The target is a carrier domain-containing protein from Chloroflexota, and the sequence used here may be just one domain of it.

Target sequence: MDKQQIVDKVVQTVAEIQEASGRSAVGIGLSTRPVGGLEDFDSLNGVEATVMLSESLGVNIPEDCNPFISKDGKRALSVGEIADTISTYIGSEALVR

The site of interest spans several helical stretches and their neighbouring loops, mixing hydrophobic side chains with many acidic ones. The binder is a helical minibinder of 92 residues, which at the outset cannot be placed on the target with confidence.

Starting binder: SELRELAEAFKEARREAEKSPEYREARKELRETGGSPEVSAKVWALLIQSLSTERAVELLYRNAKANFPPGSPMVRVIDVAYEQRLAVLAAQ

In silico complex, binder last:
Amino acid sequence: MDKQQIVDKVVQTVAEIQEASGRSAVGIGLSTRPVGGLEDFDSLNGVEATVMLSESLGVNIPEDCNPFISKDGKRALSVGEIADTISTYIGSEALVR
Amino acid sequence: SELRELAEAFKEARREAEKSPEYREARKELRETGGSPEVSAKVWALLIQSLSTERAVELLYRNAKANFPPGSPMVRVIDVAYEQRLAVLAAQ
Repeated sequence: MDKQQIVDKVVQTVAEIQEASGRSAVGIGLSTRPVGGLEDFDSLNGVEATVMLSESLGVNIPEDCNPFISKDGKRALSVGEIADTISTYIGSEALVR
Repeated sequence: SELRELAEAFKEARREAEKSPEYREARKELRETGGSPEVSAKVWALLIQSLSTERAVELLYRNAKANFPPGSPMVRVIDVAYEQRLAVLAAQ
């Protein structure tokens, strides 16, 4: 799975959360920082999105990892950065039979 | 699969939590306080209490704790919610 496919899934997942909450999903792209950059999208929404992405992409994202936030917890990641982070887990052979 | 069960548990928990006035008020308070750690811990605890599987509870518990200093009041709130929810699920 290439990075563009991961980016598309991230955008789709973030958009689904915004739409389910009655919020706008327009204009989500590579430079978007969902946490803090989208209306009412917070780190809890990031955990929800991470679980949704784990299922849709078939990857095992570590339980102490939130790819929507930097490792030091001080900076929200852009969609492009989130996709980069997720791509590191795809190589981990996280699939379950 | 375990991954599919986790995703479904989170989707269901979010739907149930969004129906709760307590959860909605806590989310509102979190915005109004600019992300108060105490209010944040309450929001995490409420979602933990909505999860339907032990595996999803464990996942959210570990994520929630990572946001706070070890031994803090926030971690104690999360620990209590975790233990209570596991006990409820185990009794089923």

Nothing here is measured in a lab: the structures are computed, and each effect is judged from the predicted interface. Every substitution is made in the binder, and each candidate is compared with the current lead, initially the starting design.

The first candidate combines R27I in helix 2 with L59K in helix 4. With no settled placement for the binder, neither original residue has a known partner. Predicted binding is weaker. The pair removes a positive charge in one place and adds one in another, but the placement stays uncertain, so no contact explains the result.

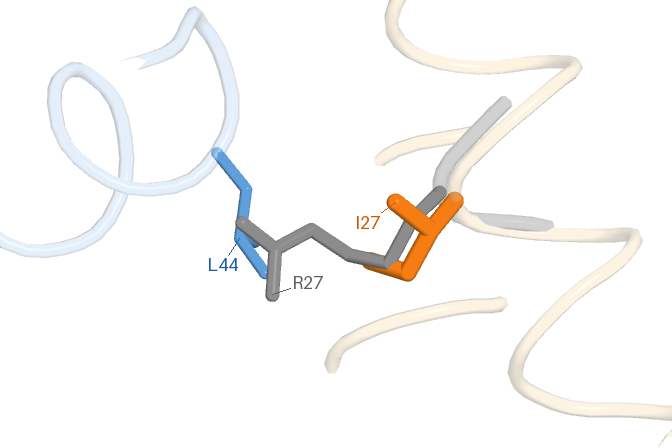
R27I is shown near target L44, with the old side chain in gray, the new one in orange and the target in blue. These views use one predicted model apiece and draw its polar contacts as dashes; the description keeps to bonds found in a majority of the models.

Next come R31Q in helix 2 and L59S in helix 4, again at positions without assignable contacts. The modelled interface deteriorates, and the binder remains unplaced. Serine offers less hydrophobic surface than leucine and suits a helix less well, though its effect cannot be separated from that of R31Q.

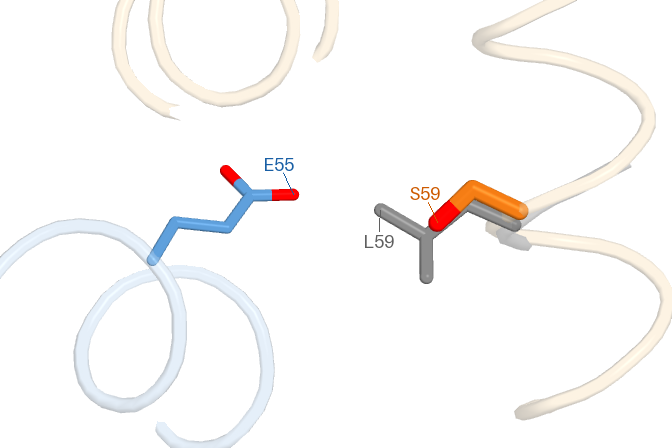
L59S is shown with target E55.

L3W and L6W put tryptophans in place of two helix 1 leucines whose partners are unknown. The pair is predicted to weaken binding. The added aromatic bulk yields no dependable arrangement on the target, leaving the cause open.

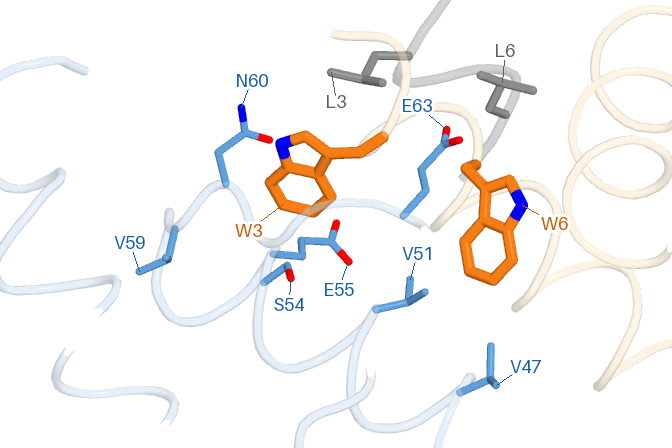
L3W and L6W appear with target V47, V51, S54, E55 and N60.

In helix 4, L60R trades a hydrophobic side chain for a charged one, while R62Y trades a charge for an aromatic ring. Neither old residue has reliable contacts. Predicted binding comes out weaker, and there is still no trustworthy complex from which to read a reason.

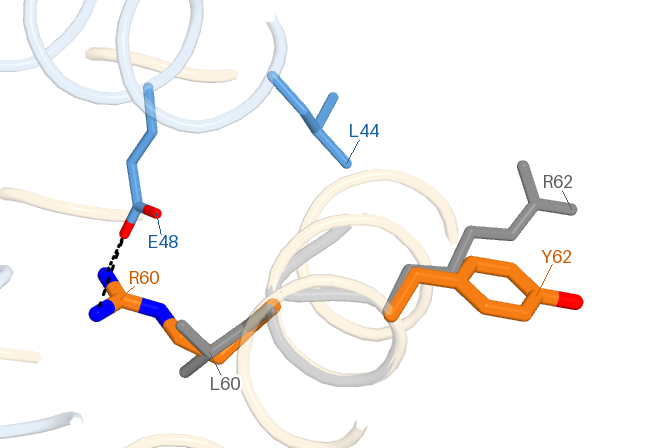
L60R and R62Y are drawn with target L44 and E48.

Another candidate brings together R4V and F10M in helix 1 and R31K in helix 2, all at positions with no established partners. The modelled interface deteriorates. Helix 1 gives up a positive charge and an aromatic ring, either of which might matter, but the binder's position is too uncertain to tell.

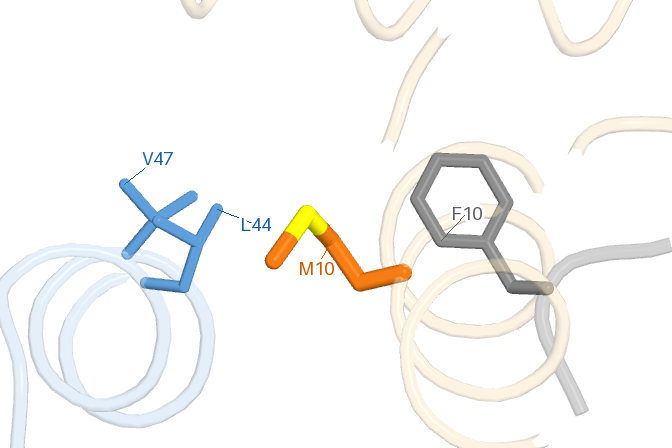
F10M is shown beside target L44 and V47.

Still working from the starting design, with its undefined contacts, the next candidate pairs Y23I in helix 2 with R62H in helix 4. Predicted binding is far stronger, and both substitutions pass into the current lead. The binder now takes a definite position, with H62 resting against target E63 and I23 making no consistent contact with the target. Histidine may fit well beside that acidic loop, while isoleucine could act indirectly, through the packing of the binder's own helices. Neither can be credited alone.

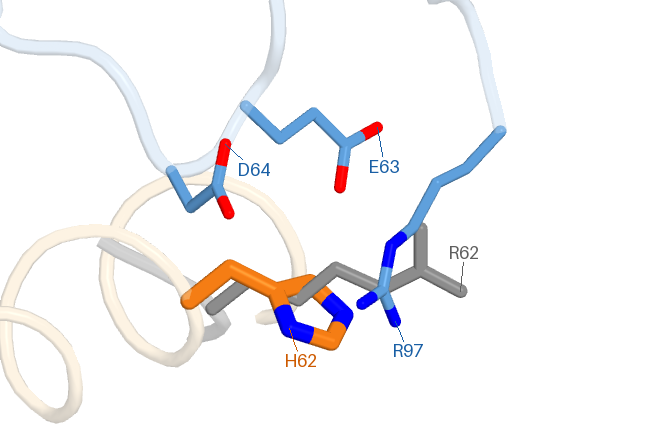
R62H is shown with target E63, D64 and R97.

R27L, H62R and N63F are then applied together. In the current lead, binder R27 forms a salt bridge with target D42, H62 lies against target E63, and N63 meets target V47. The modelled interface deteriorates sharply, and the binder no longer has a reliable placement. Leucine cannot pair with a carboxylate, phenylalanine may be too large for the space at 63, and arginine at 62 undoes part of the previous step. Any of these could contribute.

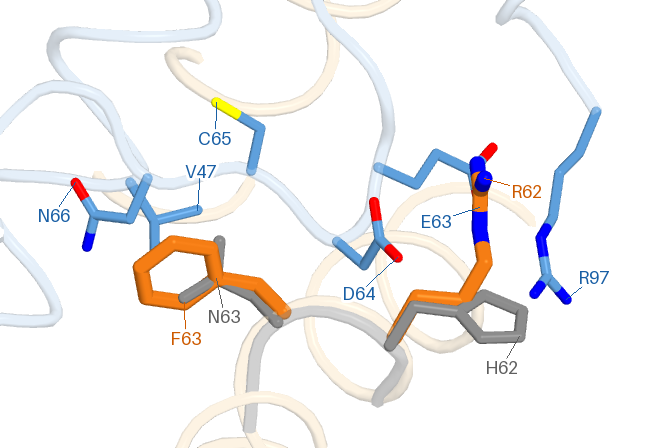
N63F and H62R appear with target V47, E63, D64, C65 and N66.

The following candidate carries F10I, K11N and L60K. Binder F10 sits against target L44, V47, E48 and V51, while K11 grazes target E48 and L60 touches target V47. Predicted binding is much weaker, and the new contacts cannot be trusted. A plausible reason is that F10 and L60 jointly cover a hydrophobic patch around target V47. Isoleucine offers less surface than the ring, and lysine brings a charge that is costly to bury.

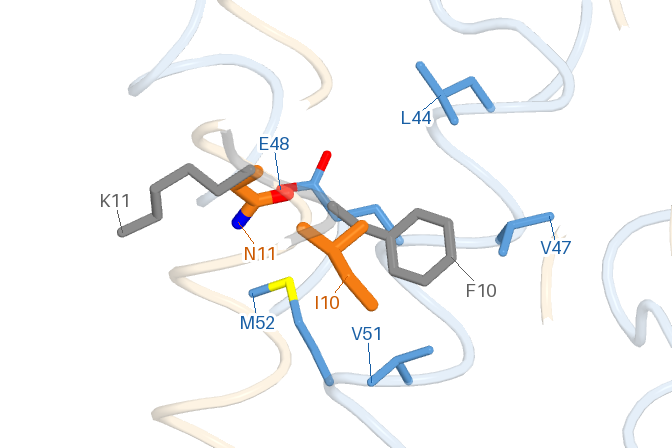
F10I and K11N are shown with target L44, V47, E48, V51 and M52.

F10R and E58R introduce two arginines, one replacing the ring on that same patch and the other a helix 4 glutamate that only brushes target E63. This is predicted to weaken binding greatly, and the binder's position becomes uncertain. Extra positive charge might seem suited to an acidic target, but location matters: arginine at 10 is probably a poor cover for the target's valines, even with target E48 nearby.

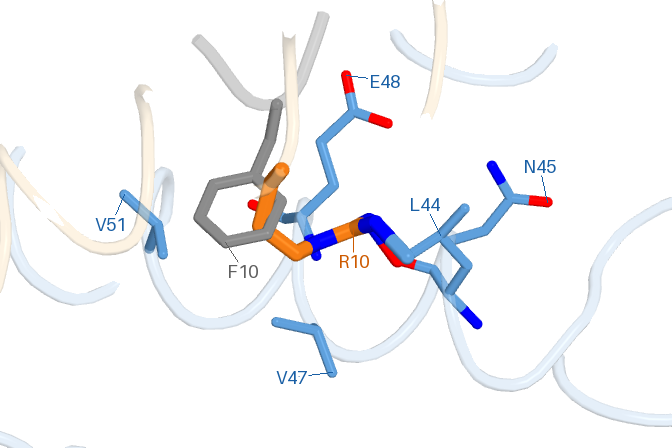
F10R is drawn among target L44, N45, V47, E48 and V51.

R27K in helix 2 is next combined with L47G in helix 3. The old arginine pairs with target D42, and the old leucine leans on target L44. The modelled interface improves greatly, making this candidate the current lead. K27 keeps the salt bridge and also packs against D42. G47 hardly reaches target L44, but binder W44 now settles against it, suggesting that removing the leucine lets helix 3 sit differently. The gain comes despite the loss of binder R4's salt bridge to target E55 and F10's contact with target L44, and either substitution could be responsible.

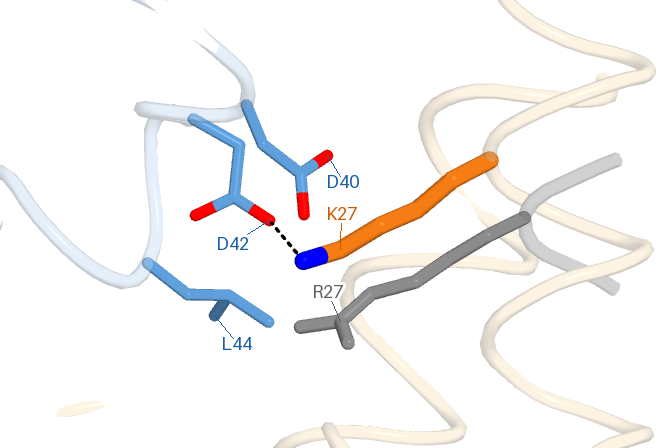
R27K is shown with target D40, D42 and L44.

S1N changes the binder's first residue, which skims target E55, and E18K reverses a charge in helix 1. Binder E18 touches and hydrogen-bonds to target S21 and forms a salt bridge with target R23. Predicted binding is weaker. N1 has no lasting contact, and K18 makes only a hydrogen bond to the backbone of S21. A positive charge near R23 may be unfavorable, and binder W44 also loses its packing against target L44.

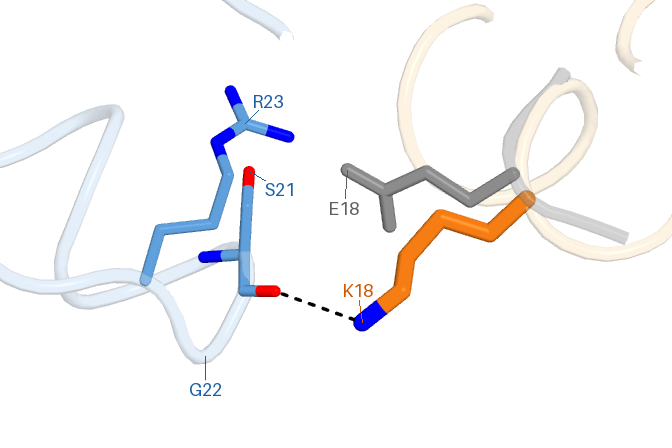
E18K appears beside target S21, G22 and R23.

In helix 3, V43L and W44L replace a valine that lightly touches target L44 and a tryptophan spanning target S43, L44 and V47. Predicted binding is about the same, so the current lead stays. Binder L43 reaches target D42, while the new leucine at 44 retains only target L44. Elsewhere, binder R4 regains its salt bridge, but R14 loses a hydrogen bond to target S21 and H62 leaves target E63. Gains and losses may roughly cancel.

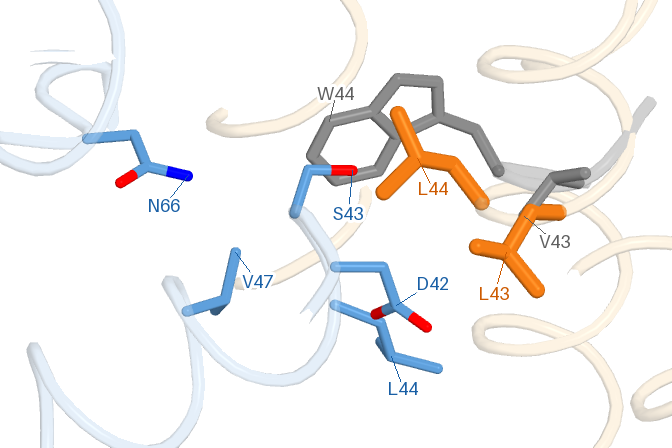
W44L and V43L are shown with target D42, S43, L44, V47 and N66.

F10L, W44Y and R55Q alter three helices at once. Beforehand, F10 covers target V47, E48 and V51, W44 covers target S43, L44 and V47, and R55 forms a salt bridge with target E63. The modelled interface deteriorates severely. L10 keeps the same neighbours with a smaller side chain, Y44 no longer reaches V47, and Q55 has no steady partner. The lost salt bridge and thinner hydrophobic cover are both reasonable explanations, and this candidate cannot separate them.

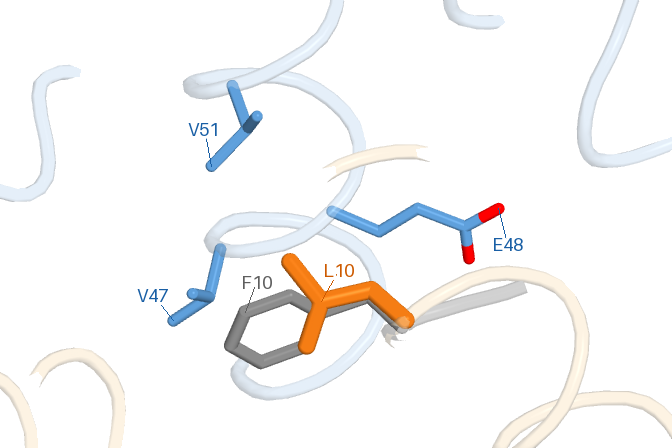
F10L is drawn against target V47, E48 and V51.

The next set is E18L, V43I and N67Q. Binder E18 has its polar links to target S21 and R23, V43 just reaches target L44, and N67 in helix 4 rests on target G73. The set is predicted to strengthen binding, and all three join the current lead. L18 packs against S21, I43 remains a light contact, and Q67 brushes target N66, I69, D72 and G73. Salt bridges also appear between binder R4 and target E55 and between binder K27 and target D40, so a small overall shift may explain the gain. The salt bridge to R23 appears dispensable, which suggests that its loss alone does not account for the earlier result with lysine at 18.

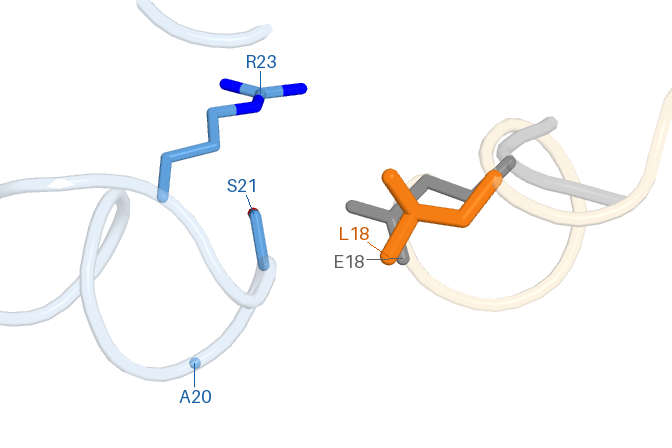
E18L is shown with target A20, S21 and R23.

R14H and E58K replace a helix 1 arginine that packs and pairs with target E48, and the glutamate at the fringe of target E63. Predicted binding is far weaker. H14 nevertheless touches target I17 and A20 and hydrogen-bonds to S21, E48 and the I17 backbone, while K58 finds no stable partner. However, the salt bridge to E48 is gone, as are binder K27's bridges to target D40 and D42. The new contacts probably fail to repay those lost charge pairs.

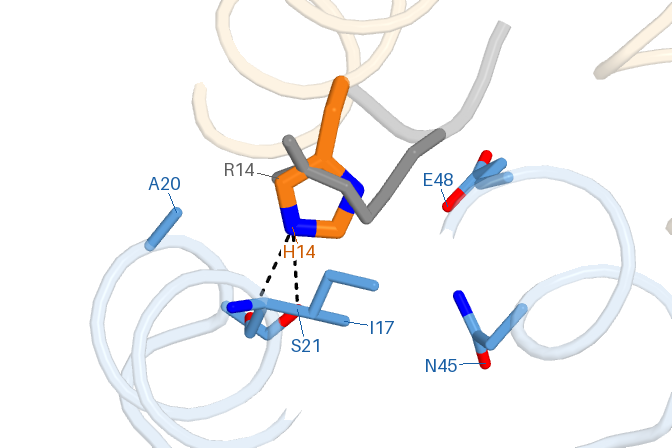
R14H appears with target I17, A20, S21, N45 and E48.

L3W, K27R and W44Y make up another candidate. In the current lead, L3 lies on target S54 and E55, K27 bridges target D40 and D42, and W44 spans target S43, L44 and V47. The modelled interface fares about the same, and the substitutions are not kept. W3 extends to target V51 and hydrogen-bonds to target N60. R27 keeps the bridge to D42 as binder R31 takes over the one to D40, and Y44 retreats to S43, forming a hydrogen bond there. Broader contact at 3 may offset narrower contact at 44.

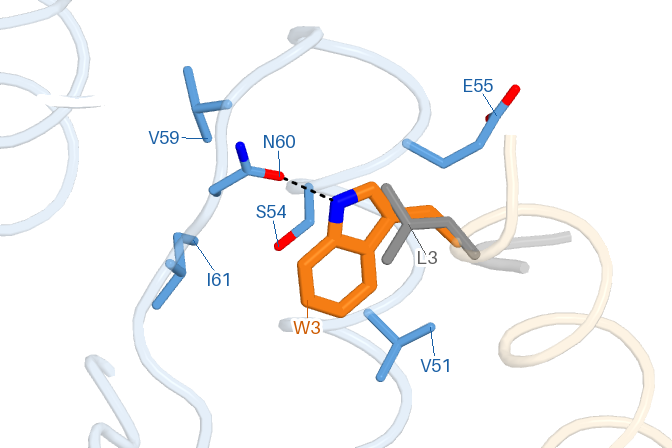
L3W is shown with target V51, S54, E55 and N60.

The best design overall is therefore the one carrying E18L, Y23I, R27K, V43I, L47G, R62H and N67Q. Its interface is confidently modelled, and its predicted binding is far stronger than that of the start.

Final binder: SELRELAEAFKEARREALKSPEIREAKKELRETGGSPEVSAKIWALGIQSLSTERAVELLYHNAKAQFPPGSPMVRVIDVAYEQRLAVLAAQ

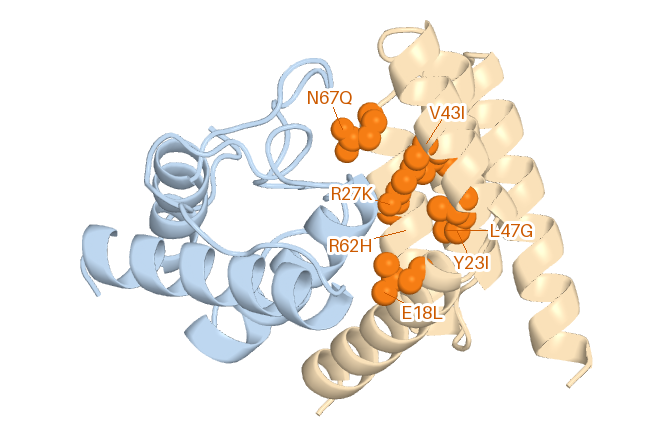
The whole final complex has the target in pale blue and the binder in pale orange, with side chains that differ from the start as orange spheres.

The predictions favor a binder that covers target L44, V47 and V51 with hydrophobic side chains, here F10, W44 and L60. Every candidate replacing F10 has weaker predicted binding, although each also carries other changes. Position 44 looks more tolerant, accepting leucine or tyrosine in some combinations. Binder L3 and L18 extend the packing to target S54, E55 and S21.

Around that patch, the predictions favor long, positive side chains aimed at particular target carboxylates: R4 at E55, R14 at E48, lysine or arginine at 27 beside D40 and D42, and R55 at E63. The target loop from E63 to N66 is met by binder L59, H62, a small A66 and a polar N63, which hydrogen-bonds to its backbone. Isoleucine at 23 and glycine at 47 each accompany a large predicted gain and may help indirectly.

With the caution that no substitution is tested alone, the predictions argue against charges at binder positions 10 and 60, lysine at 18 near target R23, a bulky ring at 63, and giving up the salt bridges at 14, 27 or 55.